The target is a Nudix hydrolase domain-containing protein from Gemmatimonadota; enzymes of this family typically cleave nucleoside diphosphates linked to some other group. The sequence used here may be only one domain of it.

Target sequence: MNIGVDEVRSRLARHVPVAADAVGRMQAAVSVVLAPDESGALSLLLIRRAEVPGDPWSGQMGLPGGRREDGDPDLLATALRETEEETGVRLPADAVLGTLDDIAPLTPVLPPVLVRPFVCAIGQIPQVTPSHEVADFLWVPIDGLPTSAGKVEVPIRGDLRIMPAYLVGPHVVWGMTHRIINNFMRLVAV

The site included the target's loop from E51 to S58, with W57 in it, the stretch from I103 to V115, the strand from V152 to I156, and the region from P170 to R179. It mixed greasy side chains with charged ones, including arginines at R25, R67, R157, R161 and R179. The binder was a 66-residue minibinder, and at the outset the model could not place it on the target with confidence.

Starting binder: MERRRRIEIDPYKDDDGNIMFKFKFYNEDGSPNVFFVNVSDEESFIDFLGFIDLDDLDEVLKELKR

The predicted pose of the binder on its target:
Amino acid sequence: MNIGVDEVRSRLARHVPVAADAVGRMQAAVSVVLAPDESGALSLLLIRRAEVPGDPWSGQMGLPGGRREDGDPDLLATALRETEEETGVRLPADAVLGTLDDIAPLTPVLPPVLVRPFVCAIGQIPQVTPSHEVADFLWVPIDGLPTSAGKVEVPIRGDLRIMPAYLVGPHVVWGMTHRIINNFMRLVAV
Amino acid sequence: MERRRRIEIDPYKDDDGNIMFKFKFYNEDGSPNVFFVNVSDEESFIDFLGFIDLDDLDEVLKELKR
Repeated sequence: MNIGVDEVRSRLARHVPVAADAVGRMQAAVSVVLAPDESGALSLLLIRRAEVPGDPWSGQMGLPGGRREDGDPDLLATALRETEEETGVRLPADAVLGTLDDIAPLTPVLPPVLVRPFVCAIGQIPQVTPSHEVADFLWVPIDGLPTSAGKVEVPIRGDLRIMPAYLVGPHVVWGMTHRIINNFMRLVAV
Repeated sequence: MERRRRIEIDPYKDDDGNIMFKFKFYNEDGSPNVFFVNVSDEESFIDFLGFIDLDDLDEVLKELKR
């Protein structure tokens, strides 16, 4: 199915996002940024973070985003600010189509953090100007995501674990980024 | 099957009982990067979330013993 921005907007308008209680949590936001190509097919923006020794985000494909700062009045402001800082893509507030469910830990051994994903759409694929923190970027056609779905083996304590992933060219998209994109796809691709 | 990026994860408890994760990954030139995440350190932990889904962590955390 060719998923257009009107269908995405309609699906998000009917979605009631599961929101975590933000009180006492360290807050972060990410953006699922959509834009149509020349054929009208939607693509999703991914960034590859610059490789910095000792930086846990180093070299990973992810969504634009980051931690809430004191100057951000809400997490939407965080998502829009981080997207512009990292990619040069300016998202006006009316580009926001809605939110996906929050990612927040439930187990008491994990610290109280919250990540809120925002879905945004712009009229065409823009020029991207990566910041120093971003090594590369990629516009991924969302119609192709089901065929790029696969698995990756990750050694954990020497045991190989099988994790779900999107295999996009040389890139493996897994973990939280995969969960967010998969949740988006399940919401809009019916 | 071509591996695009290799990351190794070693969860453990330190001598003080903190839940720790040792990450090891390799640059394109083959050189390693190693870093440590203390799960109780909120700033370090939120950076860790970029790598792993919280649901995947539940099973790993159950494997750790005092």

Everything below, structures and outcomes alike, was computed; no assay has tested any of it.

The first mutant carried G50M, in the binder's helix 1. The substitution was predicted to be helpful, and the mutant became the current lead. With the starting binder unplaced, G50 had no reliable contacts to compare, whereas M50 rested against the target's M176. Glycine has no side chain, so the likely gain was a greasy one that could meet another methionine.

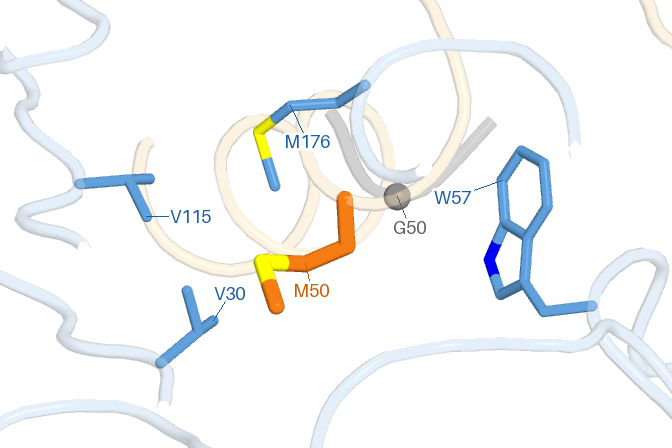
Close-up of G50M, with the new side chain in orange, any old one in gray, and target residues V30, W57, V115 and M176 in blue. Each close-up shows one of several predicted models, with close polar atoms joined by dashes; only those that persist from model to model count as bonds in the text.

The next mutant added R3K, in the loop at the binder's N-terminus. It outperformed the current lead in silico and replaced it. R3 had made no lasting contact; K3 lay against the target's P170 and shared a backbone-to-backbone hydrogen bond with it. Nearby, the binder's R4 now touched V172, while R5 used its side chain to bond to the backbone of D55 and its own backbone to bond to Q60. Both residues are positively charged, so charge alone does not explain the gain. The tail may simply have settled better.

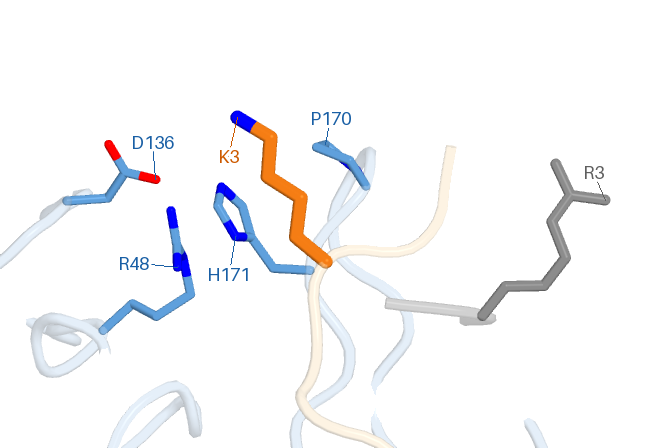
Close-up of R3K, with the old binder laid onto the new pose and target residues R48, D136, P170 and H171 drawn.

Two substitutions came next: V37N in strand 3 and F51N in helix 1. Together they were predicted to be very harmful, and the current lead stayed. V37 had sat against the target's W57. F51 had covered W57, Q60 and W174, with a backbone-to-backbone hydrogen bond to M176. In the mutant, neither asparagine could be placed reliably. Putting polar side chains where greasy ones had met tryptophan probably hurt, but this pair could not show which change mattered more.

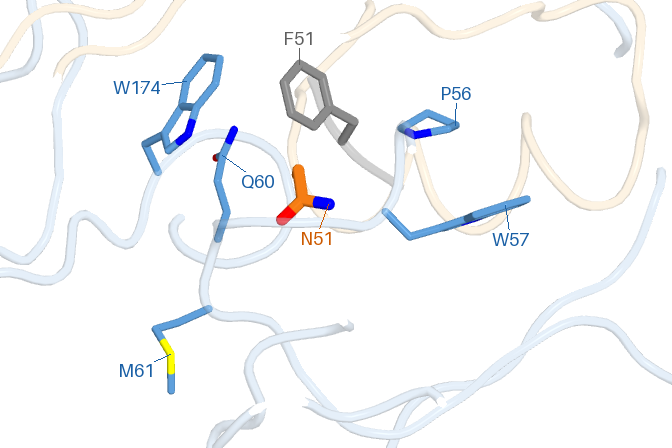
Close-up of F51N, with target residues P56, W57, Q60, M61 and W174 drawn.

F51N returned with a different partner, L49M, also in helix 1. This mutant underperformed the current lead in silico, though by less than the previous one, and was set aside. M49 gained ground, pressing on the target's I103, P105, V113, L114 and V115, most of which L49 had only grazed. N51 kept W57 and the backbone bond to M176 but gave up Q60 and W174. Elsewhere, I9 lost I156 and E43 lost M26. Trading an aromatic ring for a small polar group may have outweighed the methionine's extra contacts, but the two effects were not separated.

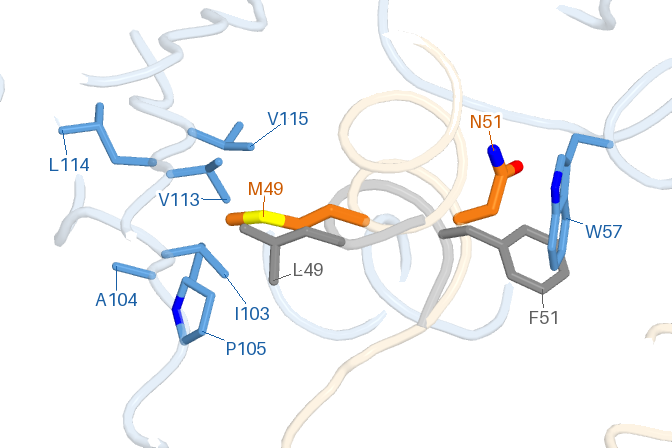
Close-up of F51N and L49M, with target residues W57, I103, A104, P105, V113, L114 and V115 drawn.

I52P changed the loop just after helix 1. It was predicted to be harmful, so the current lead held. I52 had lightly touched the target's G175 and M176; P52 leaned on W174 instead, and the whole pose moved. The binder's R5 lost its salt bridge with E51, while R6 formed one with E153. Proline's ring restricts the backbone, which may have disturbed this turn, since the local contact itself did not look poor.

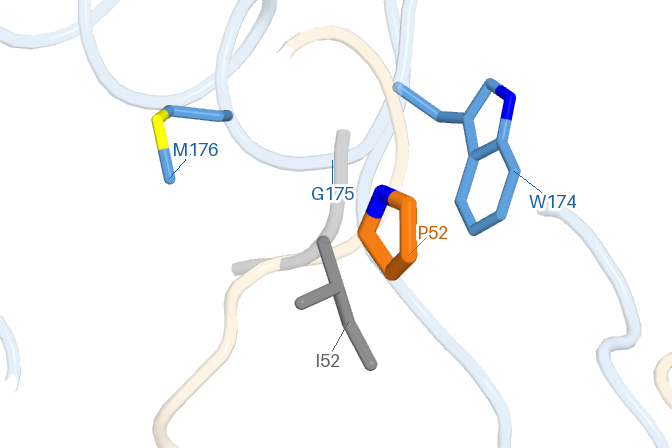
Close-up of I52P, with target residues W174, G175 and M176 drawn.

The following mutant paired P11Y, in strand 1, with F51Y, in helix 1. The result was predicted to be far worse than the current lead, which stayed in place. P11 had touched the target's I156 and R157; Y11 kept only R157, adding a hydrogen bond to it. Y51 reached R49, W57, Q60, M61 and G62, hydrogen-bonded to R49 and kept the backbone bond to M176, though it lost W174. With so many contacts kept or gained, the interface does not explain the size of the drop, and neither tyrosine can be singled out.

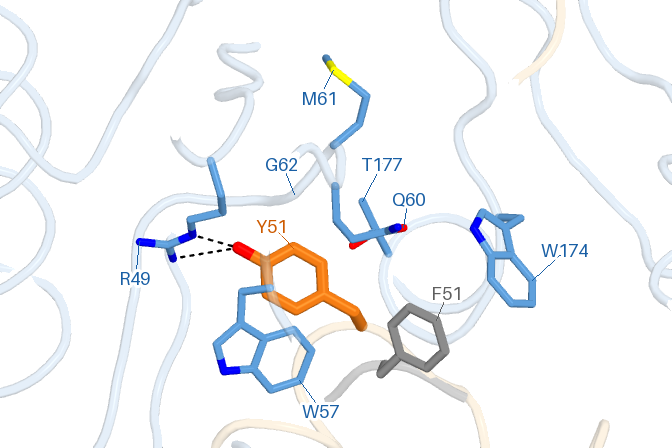
Close-up of F51Y, with target residues R49, W57, Q60, M61, G62, W174 and T177 drawn.

V37N was then made alone. It, too, was predicted to be very harmful, and the current lead was kept. V37's contact with the target's W57 vanished, and N37 had no dependable position. This single substitution was therefore enough to cause a large loss, so the earlier failure of V37N with F51N need not be blamed on position 51. The likely reason is polarity: asparagine is a poor replacement for a greasy side chain beside tryptophan.

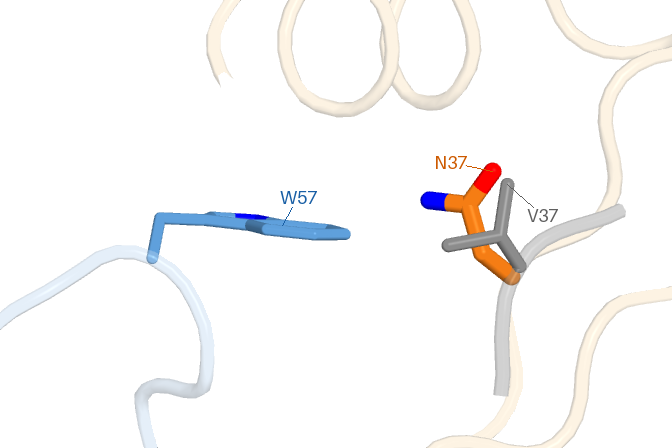
Close-up of V37N, laid onto the earlier design's pose, with target residue W57 drawn.

L57I made a much subtler change, in helix 2. Even so, the mutant underperformed in silico and was not carried forward. L57 had met the target's L110, whereas I57 turned up against I156. Meanwhile I7 lost P56, I9 lost I156, and R4's side chain lost its hydrogen bond to the backbone of E153. Leucine and isoleucine are equally greasy and similar in size, so the difference in shape is the likelier cause.

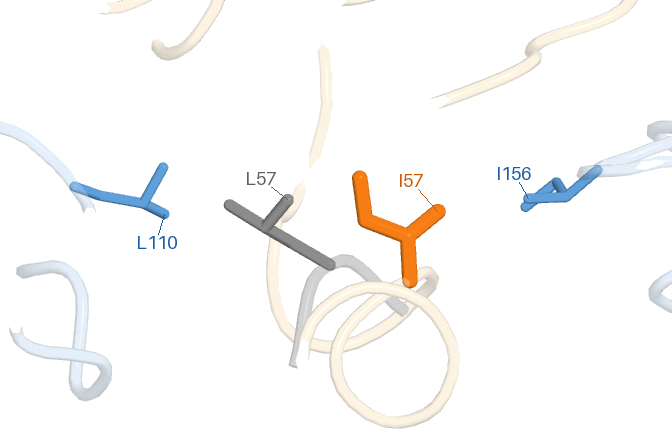
Close-up of L57I, with target residues L110 and I156 drawn.

E59D and V60F, neighbors in helix 2, were introduced together. The pair was predicted to be helpful, and this mutant became the current lead. E59 had made no lasting contact, but D59 formed a salt bridge with the target's R161. V60 had touched only I156; F60 covered I156, R157 and R161. A larger aromatic surface plus a new charge pair offers a plausible reason, though the two contributions were not separated. There were small trades elsewhere, such as I7 leaving P56 for W174.

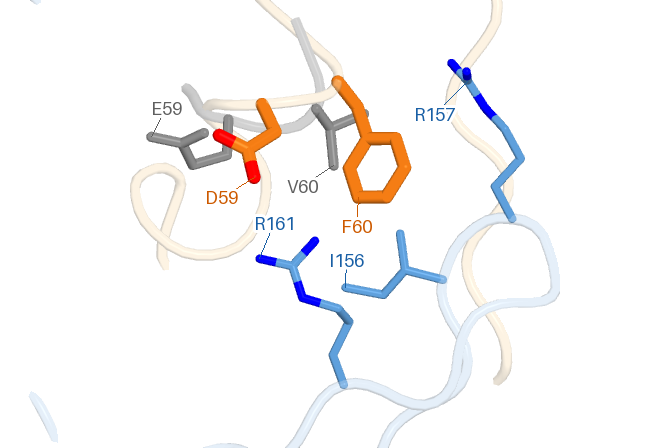
Close-up of V60F and E59D, with target residues I156, R157 and R161 drawn.

E63Q came further along the same helix. The prediction was a large loss, and the current lead remained. E63 had formed a salt bridge with the target's R157; Q63 could not be placed with any confidence. Glutamine is nearly the same size as glutamate but carries no charge, so the lost charge pairing is the natural suspect.

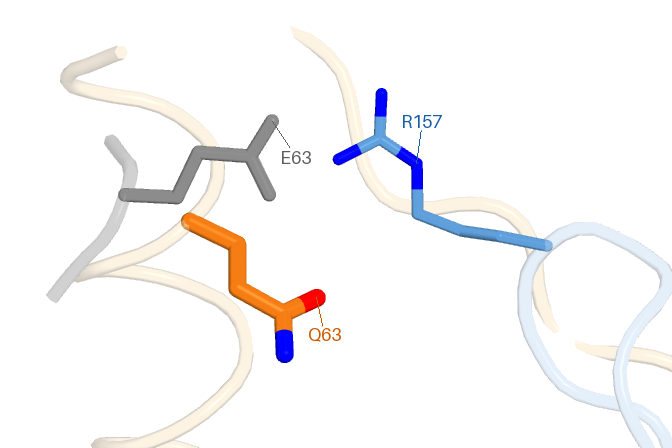
Close-up of E63Q, with target residue R157 drawn.

V39I, in a loop before helix 1, was combined with K62E in helix 2. The mutant underperformed the current lead in silico and was dropped. V39 had touched the target's L110 and P111, and I39 kept only L110. Position 62 made no lasting contact either before or after its charge was reversed. Three other contacts disappeared: I19 with V109, E42 with V113, and L49 with V115. The slightly bulkier isoleucine may have fitted less well, but K62E cannot be cleared.

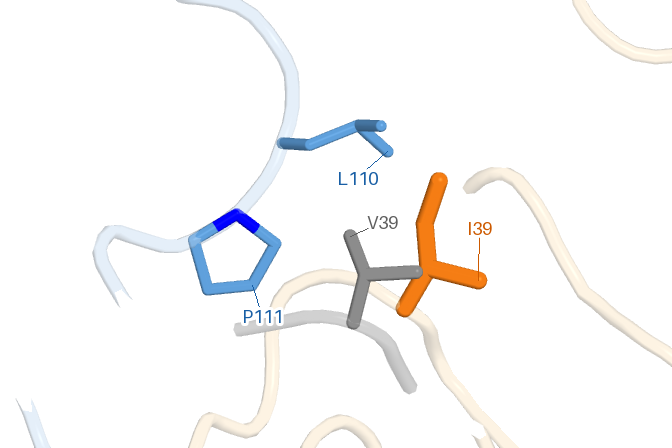
Close-up of V39I, with target residues L110 and P111 drawn.

I52P was tried again, now on the newer lead. This time it was predicted to be very harmful, a larger loss than before, and the current lead stayed. I52 had by now settled against the target's W57 and W174, while P52 only brushed W174, G175 and M176. The pose shifted again, and K3 lost its salt bridge with D136. There was more to lose here, as proline gave up much of isoleucine's greasy contact.

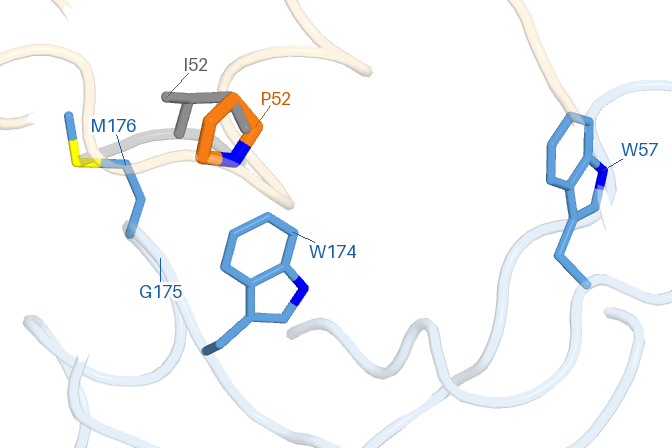
Close-up of I52P on the newer lead, with target residues W57, W174, G175 and M176 drawn.

The same I52P then appeared with D47R, in helix 1. Again the mutant was predicted to be far worse, leaving the current lead unchanged. D47 had touched the target's W57 and formed a salt bridge with R67; R47 made only slight contact with E133. Reversing the charge removed a favorable pairing with arginine, which probably did not help. Yet I52P alone had already caused a large loss with much the same shift, so D47R's share is unknown.

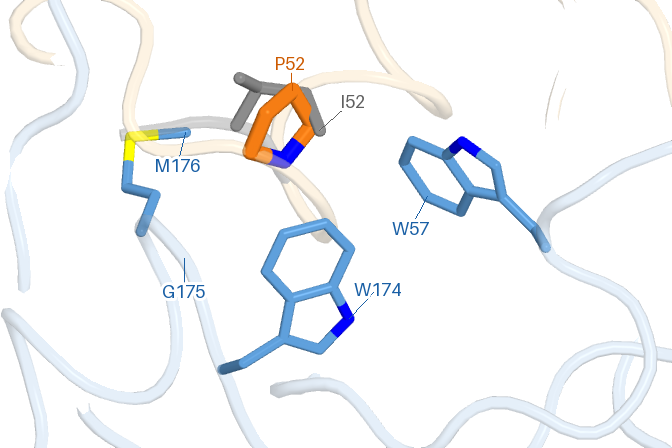
Close-up of I52P in the mutant that also carried D47R, with target residues W57, W174, G175 and M176 drawn.

F60G tested the helix 2 aromatic directly. The substitution was predicted to be very harmful, and the current lead held. F60 had covered the target's I156, R157 and R161, but G60 merely skimmed the two arginines. I9 and P11 also lost I156, and K3 lost D136. Removing the whole side chain left little to fill that space, which fits the idea that F60 was doing useful work.

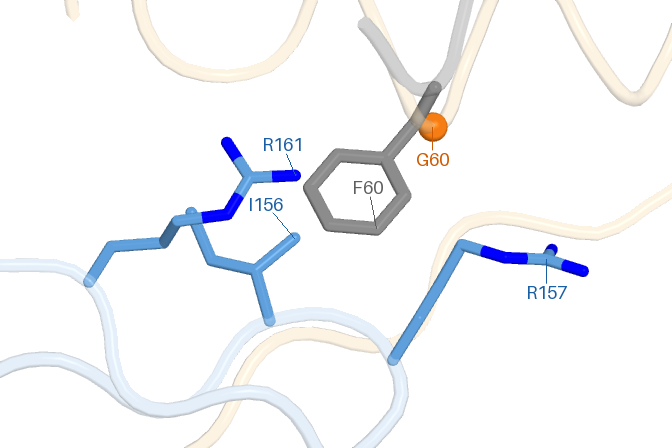
Close-up of F60G, with target residues I156, R157 and R161 drawn.

D58S, also in helix 2, was predicted to be harmful, and the current lead was retained. D58 had made no lasting contact, and S58 gained just a faint one with the target's T107. L49, M50 and F51 each picked up a contact, while K3 lost D136, I19 lost V109 and E42 lost V113. The substitution removed a negative charge, but the contacts give no clear reason for the loss.

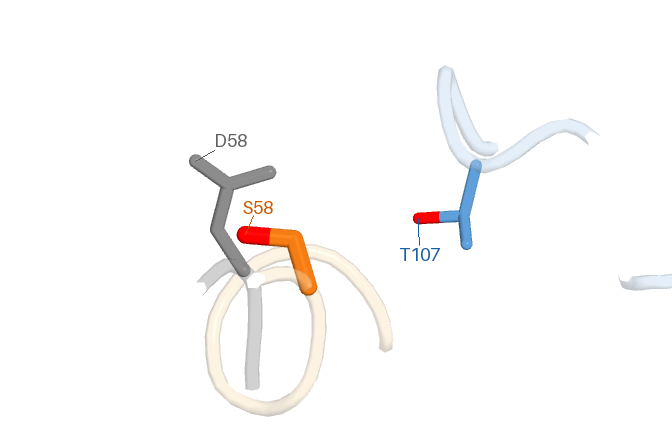
Close-up of D58S, with target residue T107 drawn.

The best design overall was therefore the one that combined G50M, R3K, E59D and V60F. It was predicted to be a large improvement on the starting binder, with a confidently modelled interface.

Final binder: MEKRRRIEIDPYKDDDGNIMFKFKFYNEDGSPNVFFVNVSDEESFIDFLMFIDLDDLDDFLKELKR

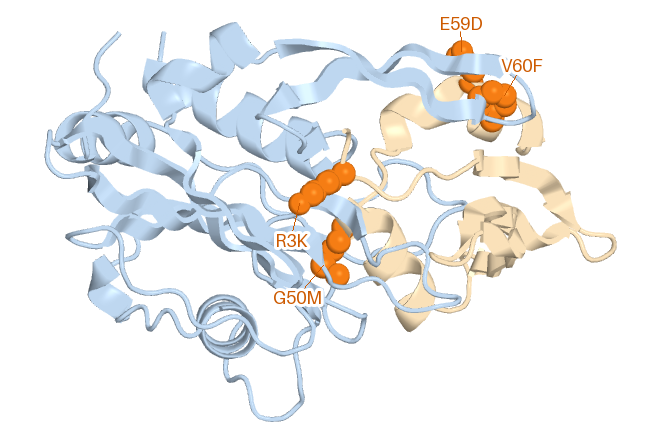
The whole final complex, with the target in pale blue, the binder in pale orange, and side chains that differ from the start as orange spheres.

For this target, the predictions favor a greasy core around its W57 and W174. V37 and I52 on the binder should stay hydrophobic: asparagine at 37 and proline at 52 each did harm alone. Phenylalanine looks safest at 51, although its replacements were only tried alongside other changes. M50 suits its greasy surroundings better than glycine did, and L57 was preferred to isoleucine.

Around the target's I156, R157 and R161, the predictions favor an aromatic at 60 and a negative charge at 63. D59 may help through R161, but it was only tested together with F60. Acidic residues also faced arginines elsewhere: E42 met R25, E43 and D47 met R67, and D53 and D55 met R179. These look worth keeping, though only D47 was changed, and never alone. At the N-terminus, K3 paired with the target's D136 and was preferred to arginine.

What to avoid, then, is polar side chains beside the tryptophans, proline at 52, and loss of the charge at 63 or the bulk at 60. D58 is a reminder that a residue without an obvious contact can still matter to the prediction.